Scientist: Let's go through a nanobody aimed at a nucleotidyltransferase from a Bacteroidota bacterium, one change at a time. Numbering runs straight along each chain, with no antibody scheme. These are the two sequences we begin with.
Target: MNKYILNTLLEELPHLRQKFNVEELGIFGSGLNVPLDKANDLDFFIKFKRPVGLKYFELIDYLEKIFNKKVDVITPEGLKSIKNKTIKDNISNSILYVN
Starting binder: EVQLQASGGGLVQAGGSLRLSCAASRSDLDFPRGGWYRQAPGKQRELVASINIDGYTYYPDSVKGRFAISRDNAENTVYLQMNSLKPEDTAVYYCNTRLILGPEFWGQGTQVTVSS

Co-folded model of the target and the binder:
């Protein structure tokens, strides 16, 4: 588990909740298990309190600037839409929530 | 492994339209993120459109309102509709995708040439 990513997200969480309407935030994929300089991309699971609209890409840009890495975001709706059951189950079972 | 094939380029007069297609070699893949990039001679490759698994689209200001990205998950294909084309849009256009929990793949490019 990468403590730097987790601690950084904990520090940012109030801002993410207020500005970007984040209700739940989690990480999955390689960002959990490798040092930041060796992770390819960071994968976040984000549930929004209400539709985020155009702020969606502002959030991605914000997170990319914080971590200096490409960032992917999947919402609960996006997770449900994944066709490959093995991938869907892997994500669902591996999310480390930040709360 | 995944192979992406971009097609639909060609020569068009300014003000015209083109529709690019990017098809994946495997139908069992999810396309969590599709992107279109372009590279003109002597310039760096730049993003011109993206769409993610949630359906959100992004465009830089240079093409916003003129380009539209879309996705057909049943056919495993991502499209780029280009309208009101300008000579400045002349470039080789590339598509890419990144698999969920996996690597990024790039297609071979398709040339778009816009004459004045």
């Amino acid at each position: 588990m990468n403590k730097y990513i987790l601690n950084t997200l904990l520090e940012e969480l109030p801002h993410l909740r207020q500005k970007f309407n984040v209700e739940e935030l989690g990480i999955f994929g390689s960002g959990l298990n490798v040092p930041l300089d060796k992770a390819n991309d960071l994968d976040f699971f984000i549930k929004f309190k209400r539709p985020v609209g155009l702020k969606y890409f502002e959030l991605i840009d914000y997170l990319e600037k914080i971590f200096n890495k490409k960032v992917d975001v999947i919402t609960p709706e996006g997770l449900k839409s994944i066709k490959n059951k093995t991938i869907k189950d892997n994500i669902s079972n591996s999310i480390l929530y930040v709360n | 492994e995944v192979q992406l094939q971009a097609s639909g380029g060609g020569l068009v007069q300014a003000g015209g339209s083109l529709r690019l297609s990017c098809a994946a070699s495997r139908s069992d893949l999810d396309f969590p993120r599709g992107g279109w990039y372009r590279q003109a001679p002597g310039k760096q490759r730049e993003l011109v459109a993206s769409i993610n698994i949630d359906g959100y689209t992004y465009y830089p200001d240079s093409v916003k309102g003129r380009f539209a990205i879309s996705r057909d998950n049943a056919e495993n294909t991502v499209y780029l509709q280009m309208n009101s084309l300008k000579p400045e849009d002349t470039a080789v256009y590339y598509c890419n995708t990144r698999l969920i929990l996996g690597p990024e793949f790039w297609g071979q490019g398709t040339q778009v040439t816009v004459s004045s």
How does the starting design sit on the target?

Colleague: All three binder loops take part. Everything here is computed, nothing measured: each effect we discuss comes from how a structure prediction model scores the interface.

In CDR3, the binder's Arg98 forms salt bridges with target Asp41, Asp43 and Asp72. Ile100 lies against target Ile82 and Ile87, Leu101 against target Phe28 and Ile91, and Glu104 pairs with target Lys70. In CDR1, Arg33 also forms salt bridges with target Asp41 and Asp72, while the Asp30 side chain hydrogen-bonds to the backbone of target Lys83 and Asn84. The backbone of Leu29, and that of Asn73 in the framework, each hydrogen-bond to target Lys83.

In CDR2, Asp54 hydrogen-bonds to target Thr75 and to the backbone of Thr75 and Gly78. Asn52 hydrogen-bonds to target Tyr56, Ile53 touches target Ile82, and the binder's own Tyr56 and Tyr58 rest on a patch that includes target Phe57.

Scientist: That's our first reference, then. Could you give me your best estimate of whether R98Y/L101W, two neighboring CDR3 mutations, strengthens, weakens or preserves binding to the target?

Colleague: It weakens binding, by this estimate, and by a large margin. Arg98 is the residue bridging the three target aspartates, and Leu101 covers target Phe28 and Ile91. With both replaced, the model can't settle on a reliable placement for either new side chain. Tyrosine has no positive charge to offer those acids, which probably contributes, but the pair doesn't tell us how much each mutation costs. The reference is unchanged.

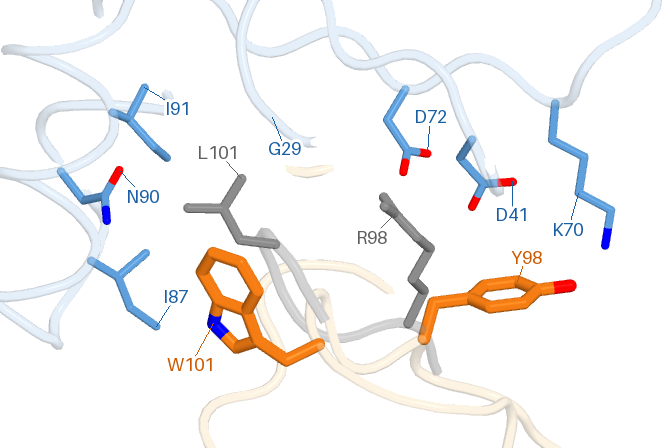
Close-up of R98Y/L101W laid onto the earlier design's pose, with the old side chains in gray, the new ones in orange and target residues, including Asp41, Asp72 and Ile91, in blue. Dashes in these pictures mark polar contacts in a single prediction; some don't hold up in repeat predictions, and the text doesn't count them.

Scientist: Next, the far end of CDR3. Good or bad for binding: E104L?

Colleague: Bad, according to the prediction, though the drop is plain rather than large. Glu104 forms a salt bridge with target Lys70. Leucine is uncharged and can't replace it, which is the likely reason for the loss, and its own position is not predicted with confidence. We keep the reference as it is.

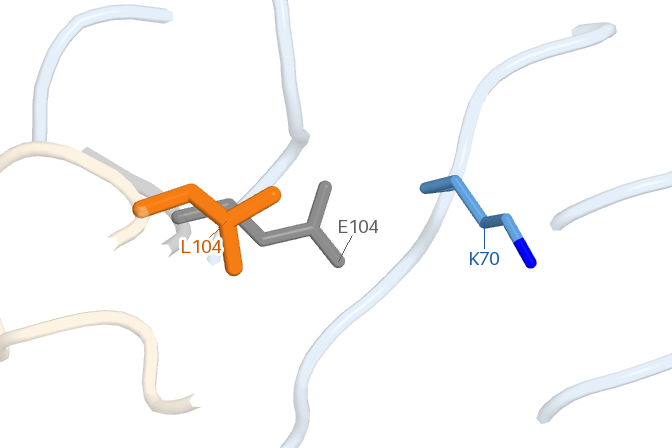
Close-up of E104L with target Lys70 drawn.

Scientist: Now CDR2. Imagine a version of this binder that differs from the reference only by D54Y. How would its affinity for the target compare?

Colleague: Much lower affinity than the reference, as predicted. Asp54 is small and acidic, and its side chain hydrogen-bonds to target Thr75 and to the backbone of Thr75 and Gly78. Tyrosine is far bulkier and carries no negative charge, so it probably can't take over that role. The model finds no dependable position for it. The reference stands.

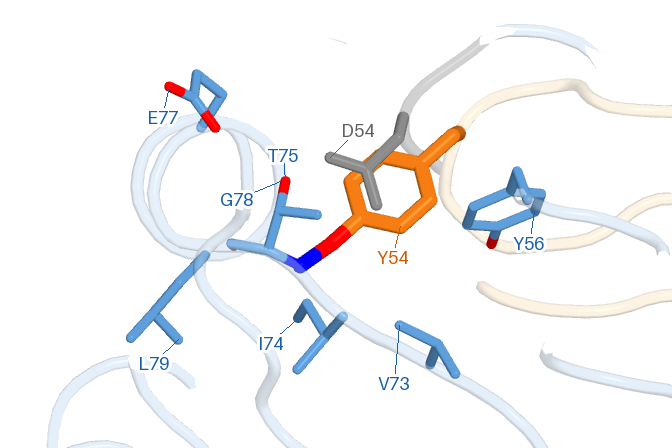
Close-up of D54Y with target residues including Thr75, Glu77 and Gly78 drawn.

Scientist: Perhaps a smaller polar residue behaves differently there. Does D54T strengthen, weaken or preserve binding, in your best estimate?

Colleague: It weakens it, by this estimate, and again heavily. Threonine is much closer to aspartate in size and can still hydrogen-bond, yet the contacts with target Thr75 and Gly78 are no longer confidently predicted. What threonine lacks is the negative charge, so charge may matter here as well as polarity. We stay with the same reference.

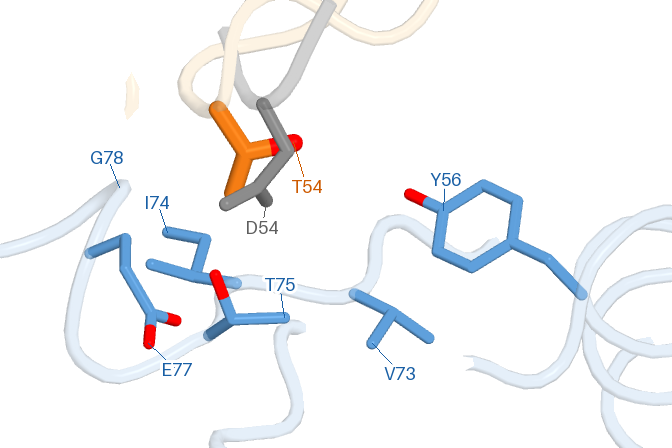
Close-up of D54T with target residues including Tyr56, Thr75 and Gly78 drawn.

Scientist: And the smallest hydroxyl side chain at that position: good or bad for binding, D54S?

Colleague: Bad, and the predicted loss is large. Serine is compact and polar, so bulk is an unlikely culprit. Like threonine, it lacks the acid's charge, which is the simplest inference that fits all three replacements so far. Its placement against target Thr75 and Gly78 is uncertain too. The reference keeps Asp54.

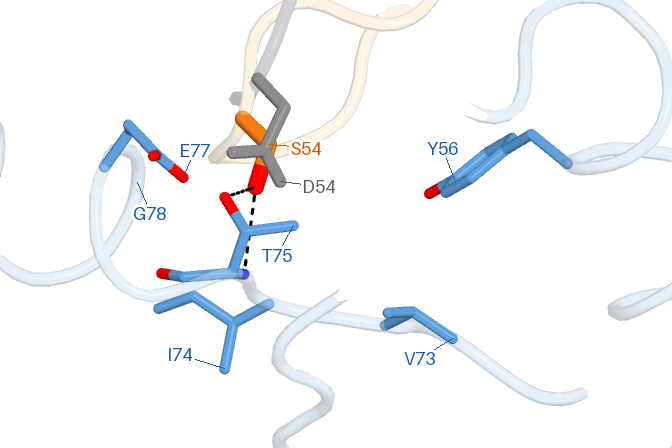
Close-up of D54S with target residues including Val73, Thr75 and Gly78 drawn.

Scientist: Let's pair a CDR1 mutation with a CDR3 one. If a binder differs from the reference only by S27T/I100S, how does its affinity compare?

Colleague: Far lower than the reference, in the prediction. Ser27 makes only marginal contact with target Lys83 at this stage, whereas Ile100 sits against target Ile82 and Ile87. Serine is short and polar, a poor match for that greasy surface, so I100S is the natural suspect. The two mutations come together, though, so that isn't proven. Neither new residue is placed reliably, and the reference doesn't move.

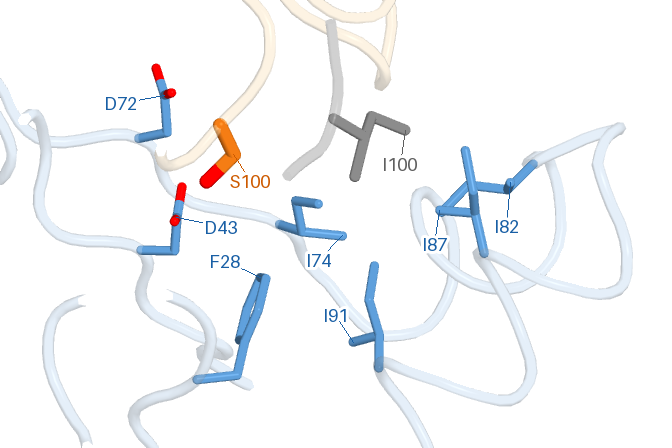
Close-up of I100S laid onto the earlier design's pose, with target residues including Ile82, Ile87 and Ile91 drawn.

Scientist: Back to CDR1, then. What is your best estimate for L29D/D30E: stronger, weaker or preserved binding?

Colleague: Weaker, by this estimate, to a plain degree. Leu29 contributes a hydrogen bond from its backbone to target Lys83. Asp30 reaches the backbone of target Lys83 and Asn84 with its side chain, and also touches Ile82. D30E keeps the charge but lengthens the side chain, which may upset a close fit. The model is unsure where either new residue goes, and we can't divide the loss between them. The reference carries on unchanged.

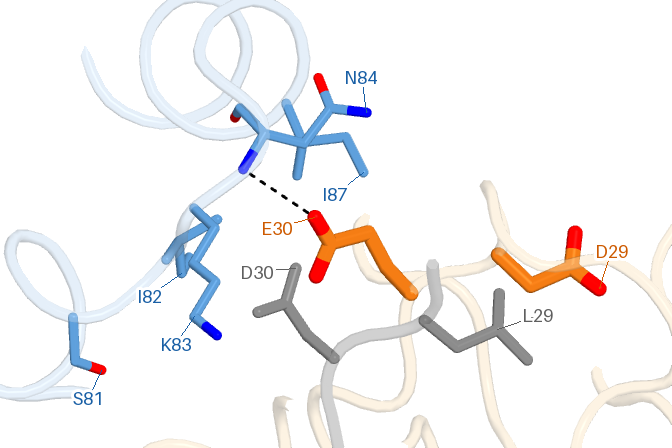
Close-up of L29D/D30E with target residues including Ile82, Lys83 and Asn84 drawn.

Scientist: I'd like to see Arg98 changed on its own. Good or bad for binding: R98F?

Colleague: Bad, with a plain predicted loss. Arg98 faces target Asp41, Asp43 and Asp72, and phenylalanine brings no charge to any of them. Losing those salt bridges is the likely cause, and the new ring has no trustworthy position. This round isolates the site, so arginine does appear to matter there. The reference retains it.

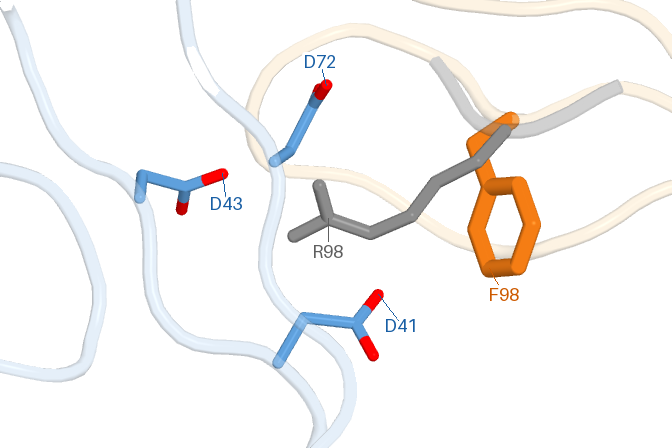
Close-up of R98F with target Asp41, Asp43 and Asp72 drawn.

Scientist: Now a gentler pair, one mutation in CDR2 and one in CDR3. How would the affinity of Y56F/R98K compare with the reference?

Colleague: Comparable, roughly unchanged in the prediction. Phe56 keeps the same contacts as the binder's Tyr56, against target Val52, Tyr56 and Phe57. Lys98 still bridges target Asp41 and Asp72, though it gives up Asp43. An aromatic ring is kept at one site and a positive charge at the other, which probably explains why so little changes. Without a gain, neither mutation is carried forward.

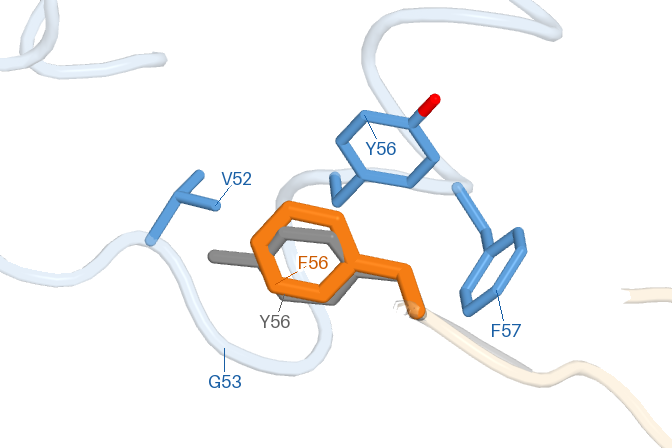
Close-up of Y56F with target Val52, Gly53, Tyr56 and Phe57 drawn.

Scientist: Ile100 has only been changed alongside Ser27. Does I100Q by itself strengthen, weaken or preserve binding?

Colleague: It weakens binding, by this estimate, and the loss is large. Glutamine is not a small side chain, but it is polar, and the surface it faces is target Ile82 and Ile87. That mismatch is the likely problem. The confident packing of Ile100 is not recovered. This makes the earlier suspicion about I100S more credible, and the reference keeps isoleucine.

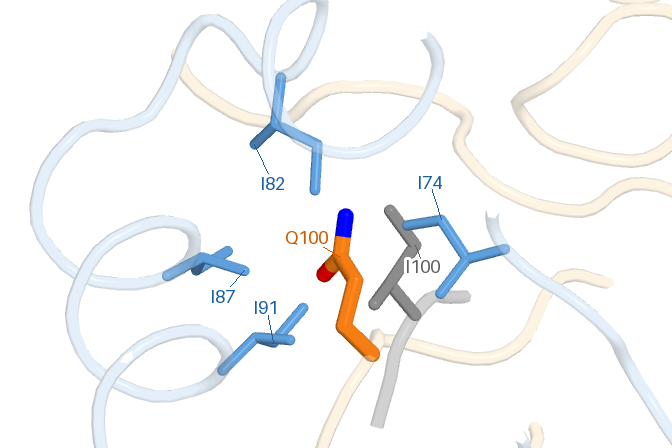
Close-up of I100Q with target Ile74, Ile82, Ile87 and Ile91 drawn.

Scientist: Its neighbor next. Good or bad for binding: L101K?

Colleague: Bad, by a wide predicted margin. Leu101 rests on target Phe28 and Ile91, both apolar. Lysine puts a charge where a greasy side chain had been, and that probably costs more than its length can return. Its position is left unresolved. Leu101 remains in the reference.

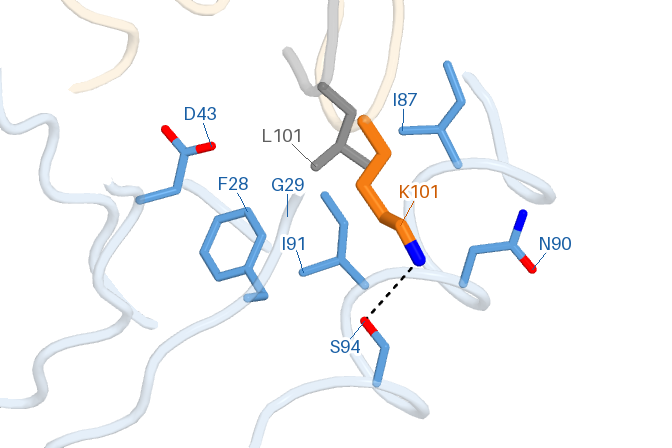
Close-up of L101K with target residues including Phe28, Asn90 and Ile91 drawn.

Scientist: Over to CDR2 again, beside Asp54. Picture the reference with I53R as its only difference. How does its affinity compare?

Colleague: Higher than the reference, by a plain margin in the prediction. Ile53 touches only target Ile82. Arg53 keeps that contact and adds side-chain hydrogen bonds to target Ser81 and to the backbone of Gly78 and Ser81. Those extra polar contacts are the likely source of the gain. Around it, Pro32 now touches target Asp72, while Asp54 loses its bond to the backbone of Thr75. I53R is carried forward, so the reference now has Arg53.

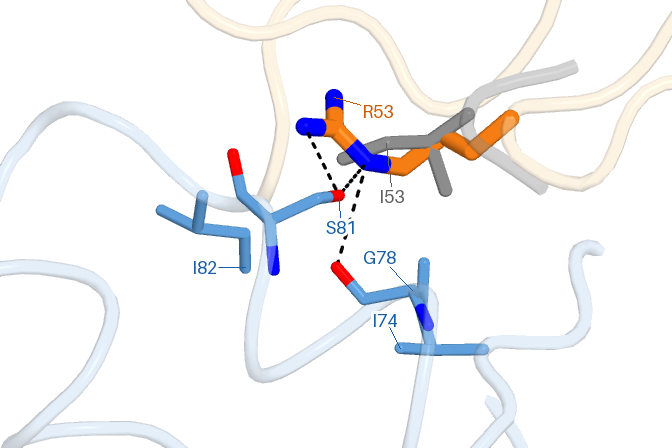
Close-up of I53R with target Ile74, Gly78, Ser81 and Ile82 drawn.

Scientist: With Arg53 in place, let's revisit its neighbor. What's your best estimate for D54P?

Colleague: Weaker binding, by this estimate, and much weaker. In this reference Asp54 still hydrogen-bonds to target Thr75 and to the backbone of Gly78. Proline's side chain has neither charge nor polarity, so it can't stand in for the acid. No confident arrangement emerges for it. The reference holds on to both Arg53 and Asp54.

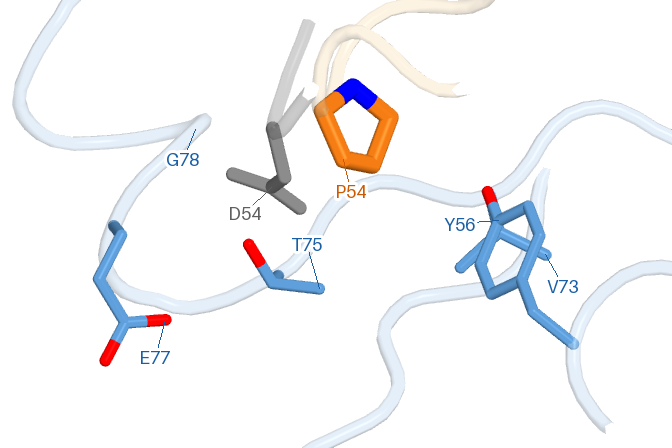
Close-up of D54P with target residues including Thr75, Glu77 and Gly78 drawn.

Scientist: Good or bad for binding: Y56I, at the other end of CDR2?

Colleague: Bad, with a large predicted loss. The binder's Tyr56 lies against target Val52, Gly53 and Tyr56. Isoleucine is apolar but has no aromatic ring. Phenylalanine kept its contacts here in an earlier pair, so the ring seems to matter more than the hydroxyl. Ile56 has no settled place in the model, and the reference stays put.

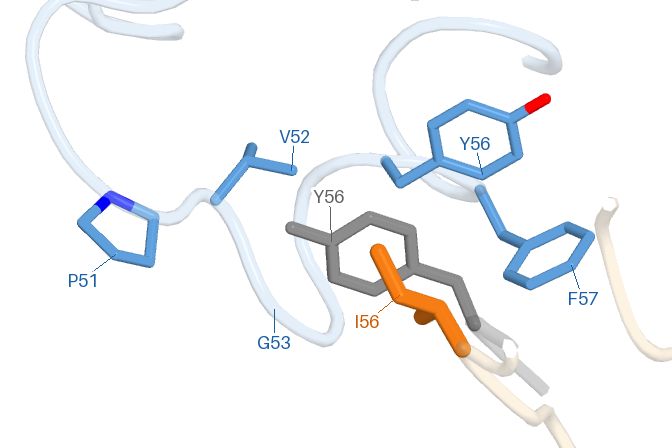
Close-up of Y56I with target residues including Val52, Tyr56 and Phe57 drawn.

Scientist: Here's R98K again, now with a CDR1 partner. How would D30S/R98K compare in affinity with the reference?

Colleague: Far lower, as predicted. Asp30 bonds to the backbone of target Lys83 and Asn84, and Arg98 bridges the three target aspartates. Neither Ser30 nor Lys98 is placed with confidence. R98K was tolerated beside Y56F, so losing the acid at position 30 may be the larger problem, but that earlier round had a different reference and this pair can't settle it. Nothing is carried forward.

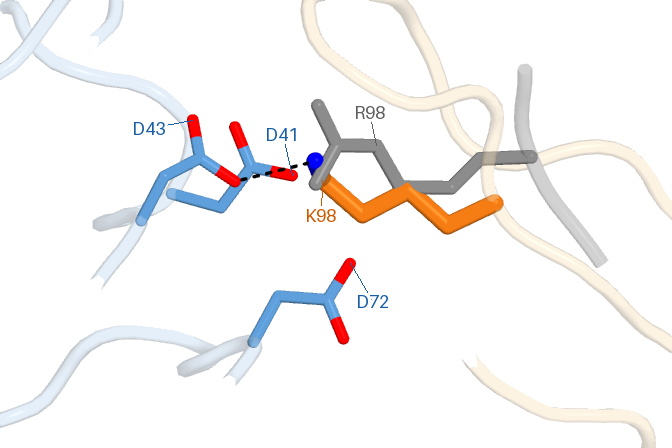
Close-up of R98K with target Asp41, Asp43 and Asp72 drawn.

Scientist: Staying in CDR1, does P32M strengthen, weaken or preserve binding?

Colleague: It strengthens binding, by this estimate, and the gain is large. Pro32 touches only target Asp72. Met32 keeps that contact and also reaches target Phe28 and Ile74. A longer apolar side chain suits those two residues, which probably drives the improvement. Asp54 also regains its bond to the backbone of target Thr75. The new reference carries P32M together with I53R.

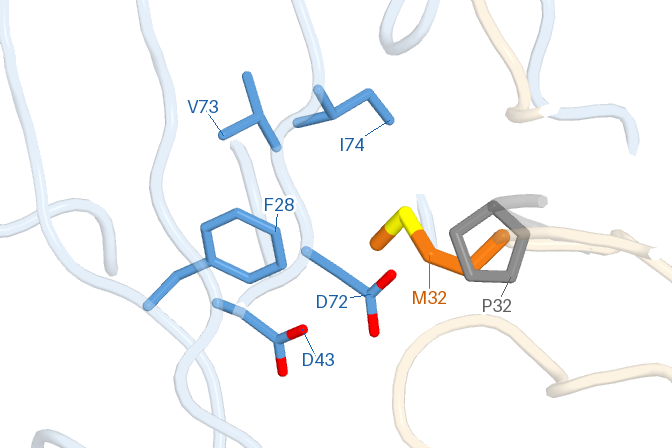
Close-up of P32M with target residues including Phe28, Asp72 and Ile74 drawn.

Scientist: Two more CDR1 positions, changed together. Good or bad for binding: S27Y/R33Y?

Colleague: Bad, to a plain degree in the prediction. Tyr27 keeps the backbone hydrogen bond to target Lys83 that Ser27 makes in this reference. Arg33 is different: it bridges target Asp41 and Asp72, although it also sits close to the like-charged Lys70. Tyr33 hydrogen-bonds to Lys70 but gives up both salt bridges, and that is the likelier cost, though the pair leaves it unproven. Met32 also loses its contact with target Ile74. The reference is retained.

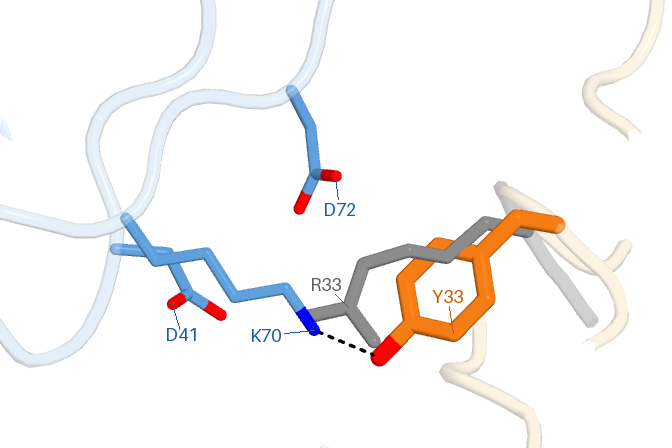
Close-up of R33Y with target Asp41, Lys70 and Asp72 drawn.

Scientist: Now a CDR2 pair that puts isoleucine back at position 53. How would R53I/Y58R compare in affinity with the reference?

Colleague: Higher, by a plain margin, in the prediction. Ile53 gives up Arg53's hydrogen bonds to target Gly78 and Ser81 but still touches target Ile74 and Gly78. Arg58 keeps Tyr58's contact with target Phe57 and adds a salt bridge to Asp61. That pairing of opposite charges may outweigh what is lost at 53, but the two mutations aren't separated. Both go forward, so the reference now has Met32, Ile53 and Arg58.

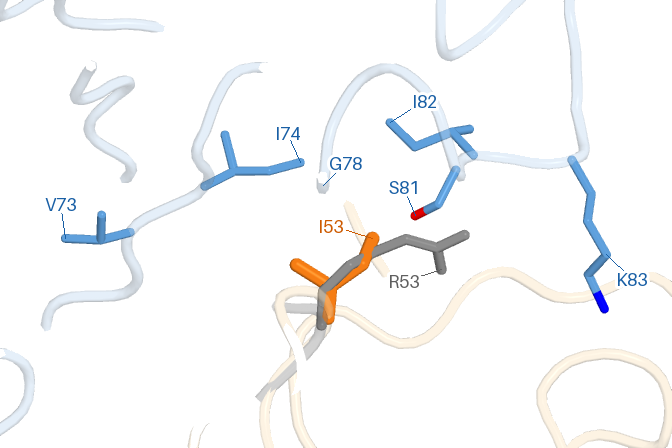
Close-up of R53I with target residues including Ile74, Gly78 and Ser81 drawn.

Scientist: And on that reference, what's your best estimate for D54Y/T57M?

Colleague: Weaker, by this estimate, with a large loss. Asp54 again holds target Thr75 and the backbone of Gly78, while Thr57 only brushes target Phe57. Neither replacement settles into a clear position. D54Y did similar damage alone on the starting design, so losing the acid probably accounts for much of this. What T57M does by itself remains unknown. The reference is not replaced.

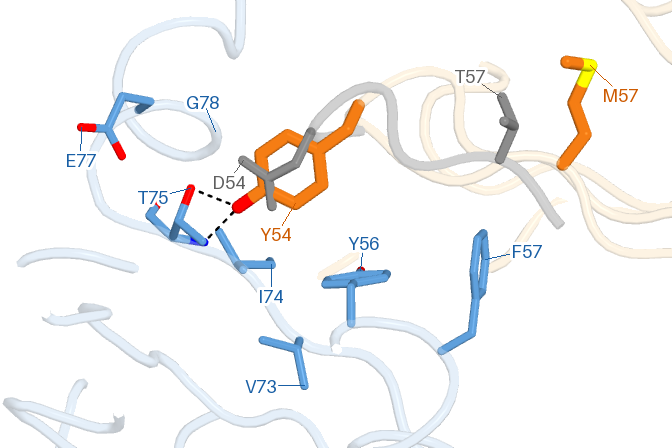
Close-up of D54Y/T57M with target residues including Phe57, Thr75 and Gly78 drawn.

Scientist: So which design comes out best overall, and how does it differ from the start?

Colleague: The best is the current reference. Since position 53 is isoleucine again, only P32M and Y58R separate it from the starting design, and its predicted binding is far stronger.
Final binder: EVQLQASGGGLVQAGGSLRLSCAASRSDLDFMRGGWYRQAPGKQRELVASINIDGYTRYPDSVKGRFAISRDNAENTVYLQMNSLKPEDTAVYYCNTRLILGPEFWGQGTQVTVSS

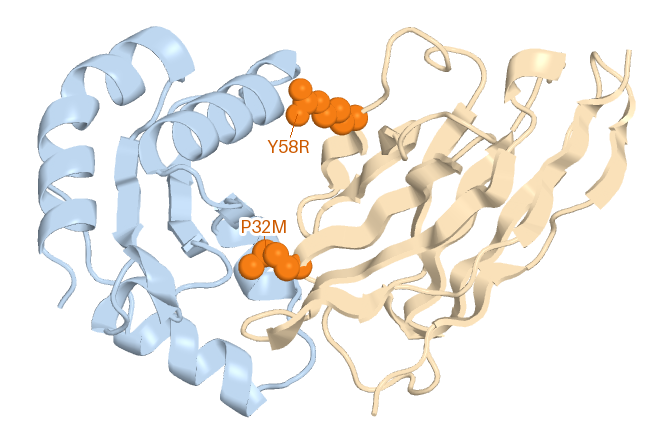
The whole final complex, with the target in pale blue, the binder in pale orange and the side chains that differ from the start as orange spheres.

Scientist: Then what does this target want from a binder?

Colleague: The predictions favor matching each loop to the patch it faces. Target Asp41, Asp43 and Asp72 call for positive charge. Arginine at 98 serves them well and lysine can be tolerated, but phenylalanine costs binding. Arg33 appears to help with the same acids, though it was only tested alongside a change at Ser27.

Position 54 gives the firmest lesson: keep aspartate. Tyrosine, threonine, serine and proline are each predicted to do great harm, so being small or polar isn't enough. Asp30 looks valuable for reaching the backbone around target Lys83, but both of its tests were pairs. Glu104 is worth keeping opposite target Lys70.

The apolar surface wants apolar side chains. Ile100 should not become glutamine, nor Leu101 lysine. Methionine at 32 is the clearest single gain, reaching target Phe28 and Ile74. Position 56 needs an aromatic ring: phenylalanine was tolerated in a pair, isoleucine was not.

Two points stay open. Arginine at 58 is promising because of target Asp61, but it arrived together with R53I. Position 53 works with either isoleucine or arginine, and which is better beside Arg58 is untested. Above all, avoid removing charge opposite a charged partner, or placing polar groups against the target's isoleucines. Whether any of these designs really binds is still unknown.